# Reading a nanobody interface with a U-box protein

Target, a U-box domain-containing protein from Emiliania huxleyi (possibly a single domain of it): ERPTEHICPISLQRMIEPVIAADGRTYERTAIQEWFFRGRLDSPCTREQMPHRELVPNHALRVLIRDWAQ

Starting nanobody (VHH): QVQLVETGGGLVQAGGSLRLSCAASGSTSSILSVGWFRQAPGKEREFVATITAIGGMKYYADSVKGRFTISRDNGKNMVYLQMHSLKPEDTAIYYCAATLYTRRNIGGFEIYWGQGTQVTVSS

Here is the predicted structure of the unmutated complex.
């Protein structure tokens, strides 16, 4: 059973490139980038405004997702 | 809390079409995305399609691109999966799922699942 934390809350897919947004939450890079591209600056999860659009790779989670055996 | 109810499953011939519906009730204003997953006997549940509640961003599994279309009707809290060119390998129980944001968990969201509807594609 794959942990919910491996799933992007926007796309509902297993993340390949997990990134941390300004709300402290992790998303699939392309999904959160599309959210920003469509003019949204609020958190997809909380709807509160985010102070910036910078995204930081979540390297630890990427490894956990890639190496999931079950 | 939301409840999700799938309808529209059934038996269809290969090459046929079917439309699944997912009705959401409860705290529906908290829904971020609604999607469809499917599970065939002896296989893991797999992603099929997702649509976001805001912005209408859509995502599809490669295996269904060009054949399935996800859509929504915000006024009725309904999400649809229109399936065309059905193949026997599309036979599965189809589940509606929704992600909900939560203020109770800084890093968290919740996924709610329906009970599923059977789609059977005969050759």
């Amino acid at each position: 059973e794959r942990p919910t934390e491996h799933i992007c809350p926007i796309s509902l897919q297993r993340m390949i490139e997990p990134v941390i947004a300004a709300d402290g939450r992790t998303y699939e890079r392309t999904a959160i980038q599309e959210w920003f591209f469509r003019g949204r600056l609020d958190s997809p999860c909380t709807r509160e405004q985010m102070p910036h659009r910078e995204l930081v790779p979540n390297h630890a989670l990427r490894v956990l997702i890639r190496d999931w055996a079950q | 809390q939301v409840q999700l109810v799938e309808t529209g499953g059934g038996l269809v011939q290969a090459g046929g079409s079917l439309r699944l519906s997912c009705a959401a009730s409860g705290s529906t204003s908290s829904i971020l995305s609604v999607g469809w997953f499917r599970q065939a006997p002896g296989k893991e549940r797999e992603f099929v399609a997702t649509i976001t509640a805001i912005g209408g961003m859509k995502y599809y599994a490669d295996s269904v691109k060009g054949r399935f279309t996800i859509s929504r009707d915000n006024g009725k809290n309904m999400v649809y999966l229109q399936m065309h060119s059905l193949k026997p390998e599309d036979t599965a129980i189809y589940y509606c799922a929704a992600t909900l944001y939560t203020r109770r968990n800084i890093g968290g969201f919740e996924i709610y699942w329906g009970q599923g509807t059977q789609v059977t594609v005969s050759s």

The site centres on a target loop from Pro9 to Gln13, which the binder meets with Ser33 (CDR1), Thr50 (CDR2), Thr99 (CDR3) and two framework phenylalanines. CDR2 also covers the target's helical Glu34, Trp35 and Arg38, while CDR3 reaches its Thr4, Cys45 and Thr46. Numbering is sequential along each chain, with no antibody scheme applied.

All structures and binding outcomes here are computed, not measured. Each variant is built from the running best and compared with it.

## 1. T99L

Problem: What does T99L in CDR3 do to the starting design?

Solution: Predicted binding is much weaker. Leucine keeps threonine's contact with target Pro9 and Leu12 but cannot hydrogen-bond to the Pro9 backbone. Elsewhere, backbone bonds to target Arg38 and Arg47 vanish as other contacts form, suggesting that the bulkier side chain shifts the binder. Thr99 stays.

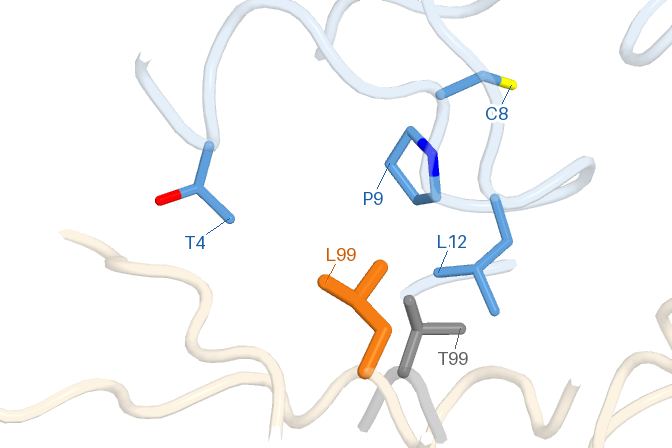
T99L near target Pro9 and Leu12, with the old side chain gray, the new one orange and target residues blue. Throughout, dashed lines are the polar contacts of just the one model drawn; the discussion ignores those that don't recur across predictions.

## 2. G107L

Problem: How does the CDR3 substitution G107L fare?

Solution: It gives a better predicted binder. Glycine only grazes target Arg25, whereas leucine lies against Thr4 and Glu5 in a target helix. Covering this surface probably outweighs the lost contact between binder Phe47 and target Leu12. G107L enters the running best.

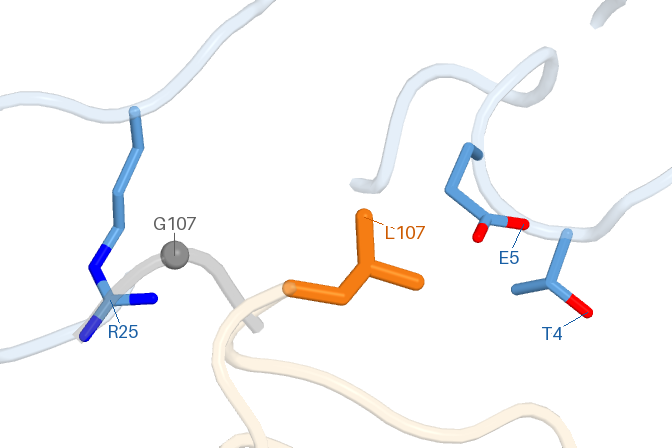
G107L with target Thr4, Glu5 and Arg25.

## 3. I54S

Problem: What follows from I54S in CDR2?

Solution: Predicted binding is about the same. Isoleucine rests on target Trp35 and Arg47; serine instead hydrogen-bonds to target Arg40, and binder Ser29 gains a backbone bond to Arg47. Polar contacts appear to make up for the lost packing. Ile54 is retained.

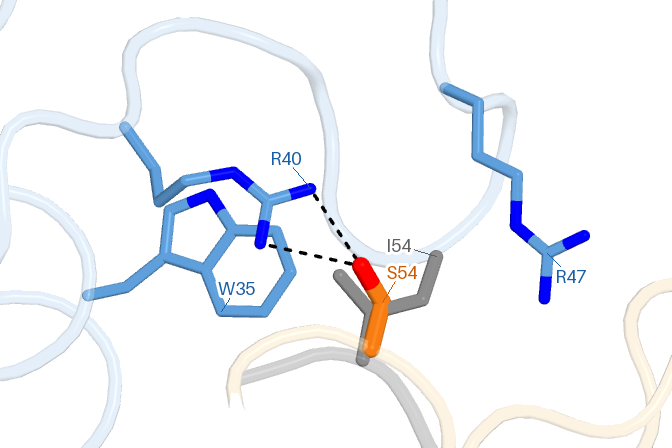
I54S with target Trp35, Arg40 and Arg47.

## 4. S33N

Problem: How does the complex respond to S33N in CDR1?

Solution: The substitution is predicted to destabilize it severely. Like serine, asparagine bonds to the backbone of target Pro9 and Ile10, and it also touches Leu12. However, binder Thr50 and Thr99 lose their hydrogen bonds to the same loop, so the larger amide may displace its neighbours. Ser33 stays.

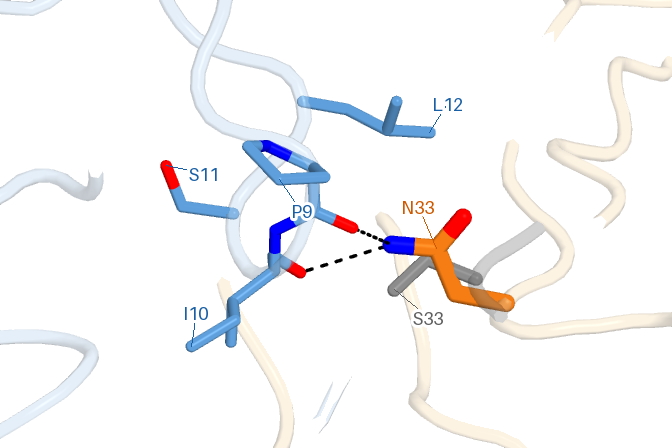
S33N beside target Pro9, Ile10, Ser11 and Leu12.

## 5. S29T and A97F

Problem: What happens with S29T in CDR1 and A97F in CDR3 together?

Solution: The variant is a far poorer predicted binder. Either residue at position 29 merely brushes target Arg47. Phe97 presses on target Leu12, which alanine hardly reaches, while binder Phe37 loses that contact and binder Ser33 and Thr50 lose bonds to the backbone of target Ile10 and Ser11. Crowding by the ring is plausible, but neither substitution is tested alone. Both are dropped.

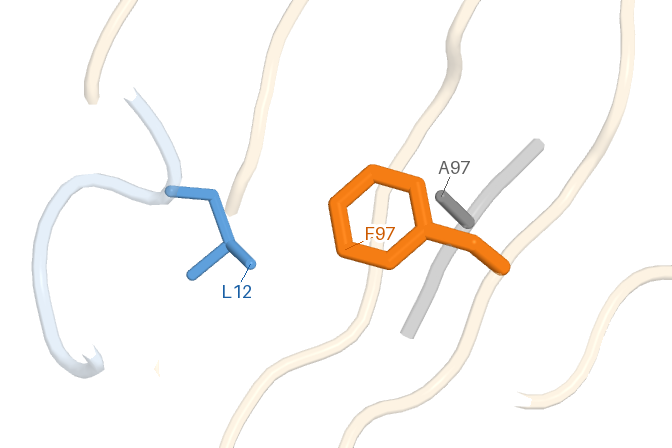
A97F beside target Leu12.

## 6. S33G and Y101F

Problem: What is the effect of pairing S33G in CDR1 with Y101F in CDR3?

Solution: The pair is expected to reduce affinity sharply. Glycine gives up serine's bonds to the backbone of target Pro9 and Ile10, and binder Thr50 loses its bond to target Ser11. Phe101 contacts target Cys45 and Thr46 just as tyrosine does. The contacts cast suspicion on S33G, though this variant cannot separate the two. Neither is kept.

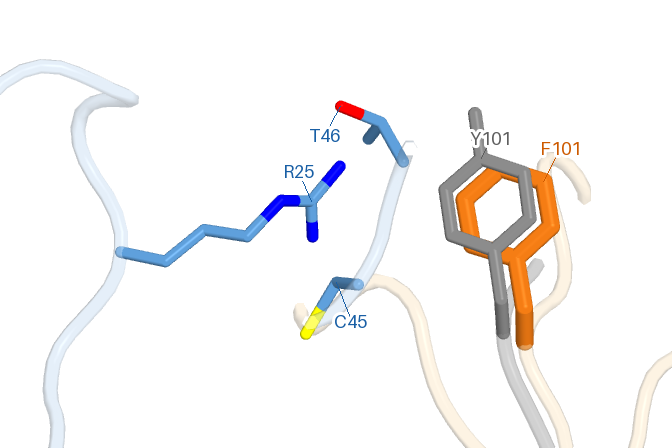
Y101F with target Arg25, Cys45 and Thr46.

## 7. L107F

Problem: Does L107F in CDR3 change the prediction?

Solution: Predicted affinity is essentially unchanged. Phenylalanine covers target Thr4 and Glu5, as leucine does, so either hydrophobic shape seems to suit this surface. Leu107 remains.

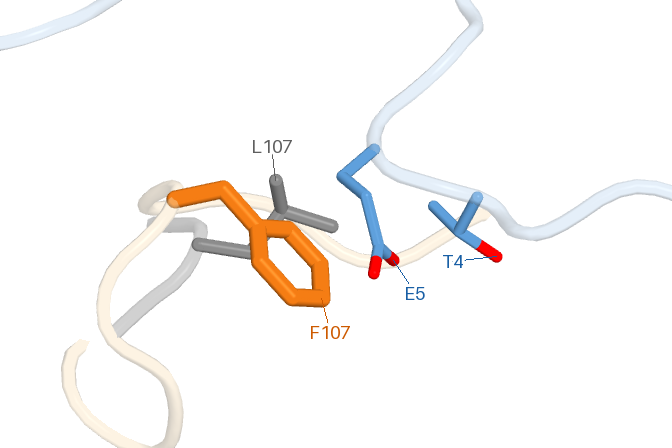
L107F with target Thr4 and Glu5.

## 8. Y101F

Problem: What does Y101F do on its own?

Solution: It is expected neither to help nor to hurt. Both rings lie on target Cys45 and Thr46, and the hydroxyl appears dispensable. This points to S33G as the main cause of the loss in variant 6. The running best keeps Tyr101.

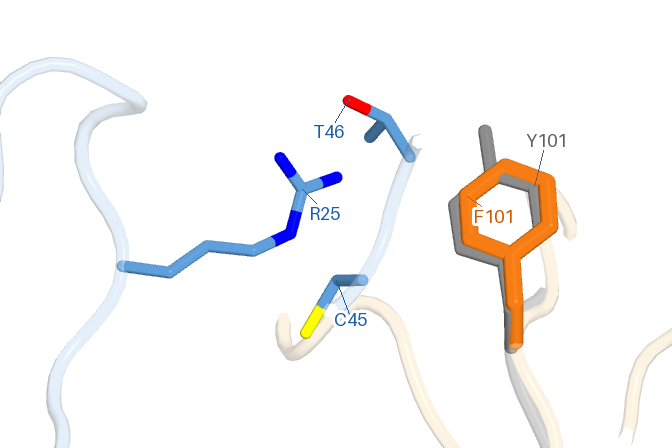
Y101F alone, near target Arg25, Cys45 and Thr46.

## 9. T99R

Problem: How does T99R in CDR3 fare?

Solution: Predicted binding is far weaker. Threonine fits against target Pro9 and Leu12 and bonds to the Pro9 backbone; with arginine, no reliable binding arrangement emerges. A long, charged side chain probably cannot fit there. Thr99 stays.

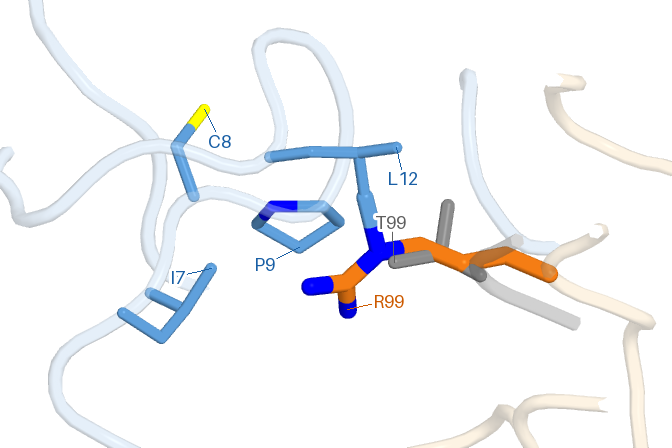
T99R near target Ile7, Cys8, Pro9 and Leu12.

## 10. T50Q

Problem: What comes of T50Q in CDR2?

Solution: It is expected to hurt badly. Threonine bonds to the backbone of target Ser11 and nestles against Ser11 and Leu12. The glutamine variant cannot be placed on the target with confidence, so its contacts are unknown, though excess length is a reasonable explanation. Thr50 is retained.

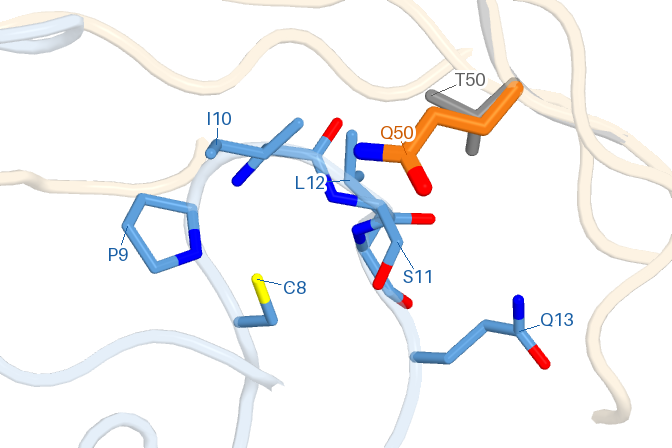
T50Q, with the variant overlaid on the earlier design's pose, near target Cys8 through Gln13.

## 11. I111Y

Problem: What does I111Y in CDR3 do?

Solution: It makes a much poorer predicted binder. Tyrosine keeps isoleucine's contacts with target Thr4 and Ile7 and adds Leu12, while binder Phe109 loses touch with Thr4. The ring may disturb CDR3, but the contacts do not explain so large a drop. Ile111 stays.

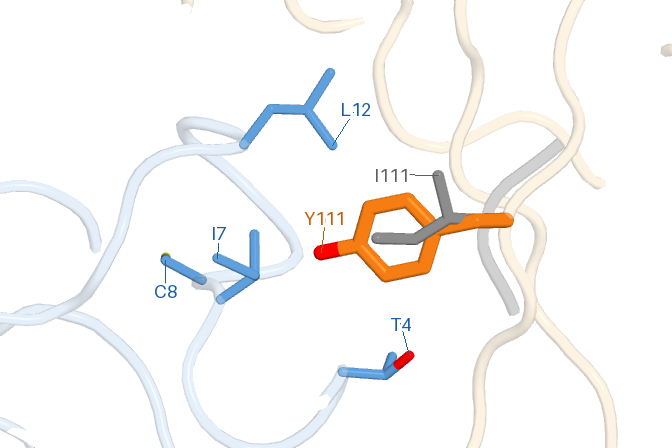
I111Y with target Thr4, Ile7, Cys8 and Leu12.

## 12. T99S

Problem: How does T99S in CDR3 compare?

Solution: Predicted binding holds steady. Serine preserves the packing and backbone hydrogen bond at target Pro9. It loses target Leu12, which binder Ser33 now touches. The small hydroxyl side chain seems to suffice without threonine's methyl group. The running best is unchanged.

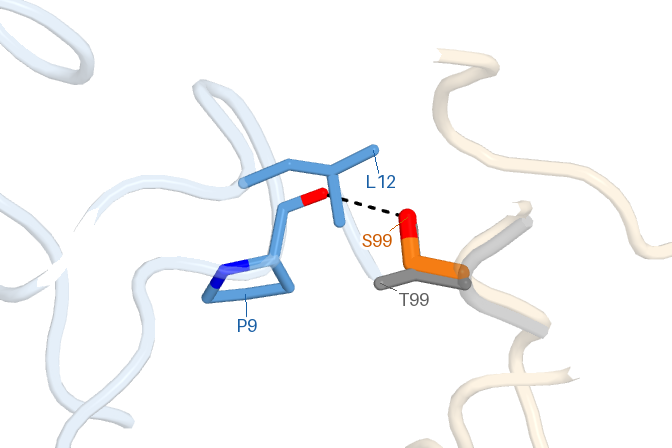
T99S with target Pro9 and Leu12.

## 13. L32I and T99S

Problem: What happens when L32I in CDR1 accompanies T99S?

Solution: The pair is predicted to stabilize the complex. Leu32 contacts only target Cys45, while isoleucine, branching nearer the backbone, also reaches Pro9 and Pro44. Ser99 behaves as before. Because T99S alone is neutral, the gain probably comes from Ile32, though it may depend on the pairing. Both are carried forward.

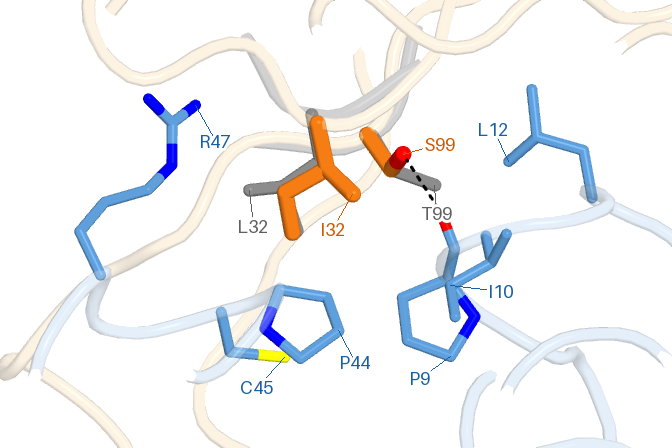
L32I and T99S with target Pro9, Ile10, Leu12, Pro44, Cys45 and Arg47.

## 14. I54V

Problem: What is the effect of I54V in CDR2?

Solution: Expected affinity stays level. The shorter valine keeps isoleucine's contacts with target Trp35 and Arg40 but no longer reaches Arg47. Together with I54S, this suggests a tolerant position. Ile54 remains.

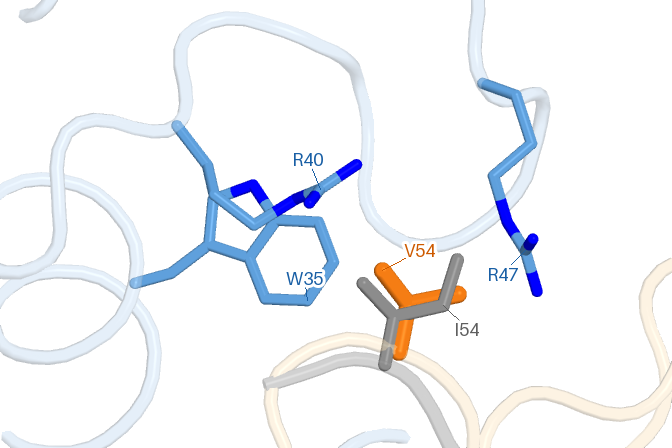
I54V with target Trp35, Arg40 and Arg47.

## 15. Y101R

Problem: How does Y101R in CDR3 fare?

Solution: It is expected to enhance affinity. In the running best, tyrosine lies on target Cys45 and Arg47. Arginine keeps both, adds Pro44 and hydrogen-bonds to the Pro44 backbone. These gains apparently outweigh the like charge of Arg47 nearby, the loss of binder Ile31's backbone bond to Arg47, and a broken salt bridge between binder Arg103 and target Glu48. Y101R joins the running best.

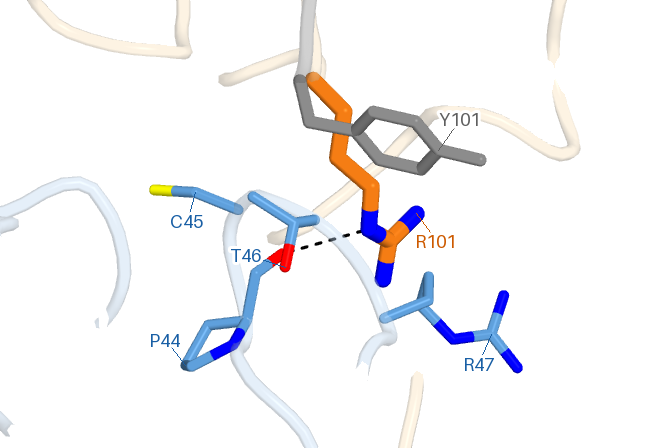
Y101R with target Pro44, Cys45, Thr46 and Arg47.

## 16. S99N

Problem: What follows from S99N in CDR3?

Solution: Predicted binding is weaker. Asparagine keeps the bond to the target Pro9 backbone but packs against Leu12 instead of Pro9. Binder Ile32 and Ser33 also lose their contacts with Pro9. As with leucine and arginine here, size is the likely problem. Ser99 stays.

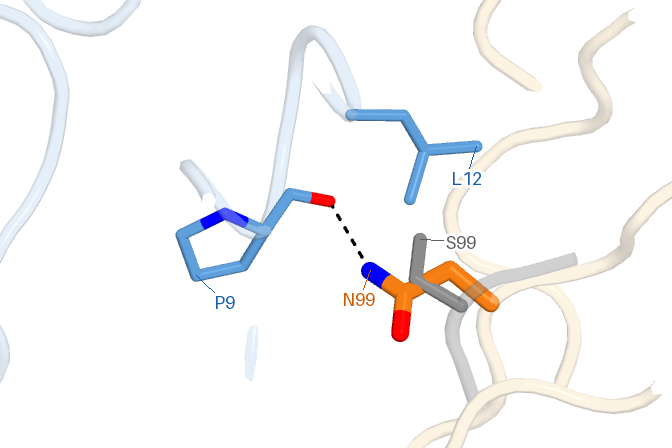
S99N with target Pro9 and Leu12.

## The resulting design

The overall best is variant 15, carrying L32I, T99S, Y101R and G107L. It is a far better predicted binder than the starting design, and its interface is modelled with confidence.

Final sequence: QVQLVETGGGLVQAGGSLRLSCAASGSTSSIISVGWFRQAPGKEREFVATITAIGGMKYYADSVKGRFTISRDNGKNMVYLQMHSLKPEDTAIYYCAASLRTRRNILGFEIYWGQGTQVTVSS

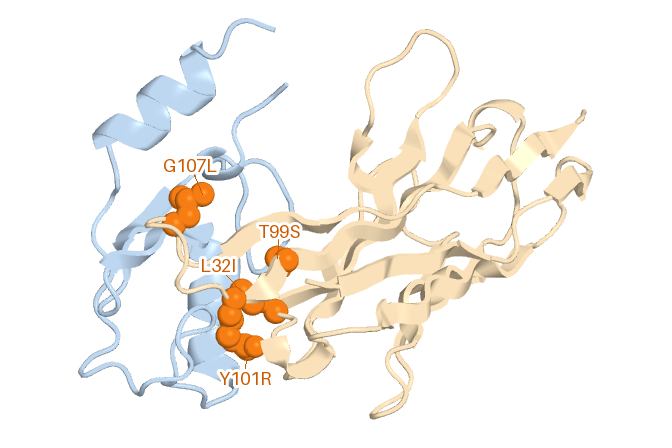
The whole final complex, with the target pale blue, the binder pale orange and side chains that differ from the start as orange spheres.

## What this target wants

Against the target loop from Pro9 to Leu12, the predictions favor small hydroxyl side chains: serine at binder position 33, threonine at 50, and serine or threonine at 99. Ser33 and Ser99 bond to the loop's backbone in the final model, and Thr50 packs against it.

Around this centre, they favor isoleucine at binder position 32 against target Pro9, Pro44 and Cys45, leucine or phenylalanine at 107 over target Thr4 and Glu5, and arginine at 101 to reach the target Pro44 backbone. Binder position 54 accepts isoleucine, valine or serine. Binder Phe37, Phe47, Gly55, Met57, Tyr59 and Phe109 also form part of the interface but are untested.

The predictions disfavor larger side chains at binder positions 33, 50 and 99, even where the residue's own hydrogen bonds survive. They also disfavor tyrosine in place of Ile111 and, judging from paired substitutions, probably glycine at 33 and phenylalanine at 97.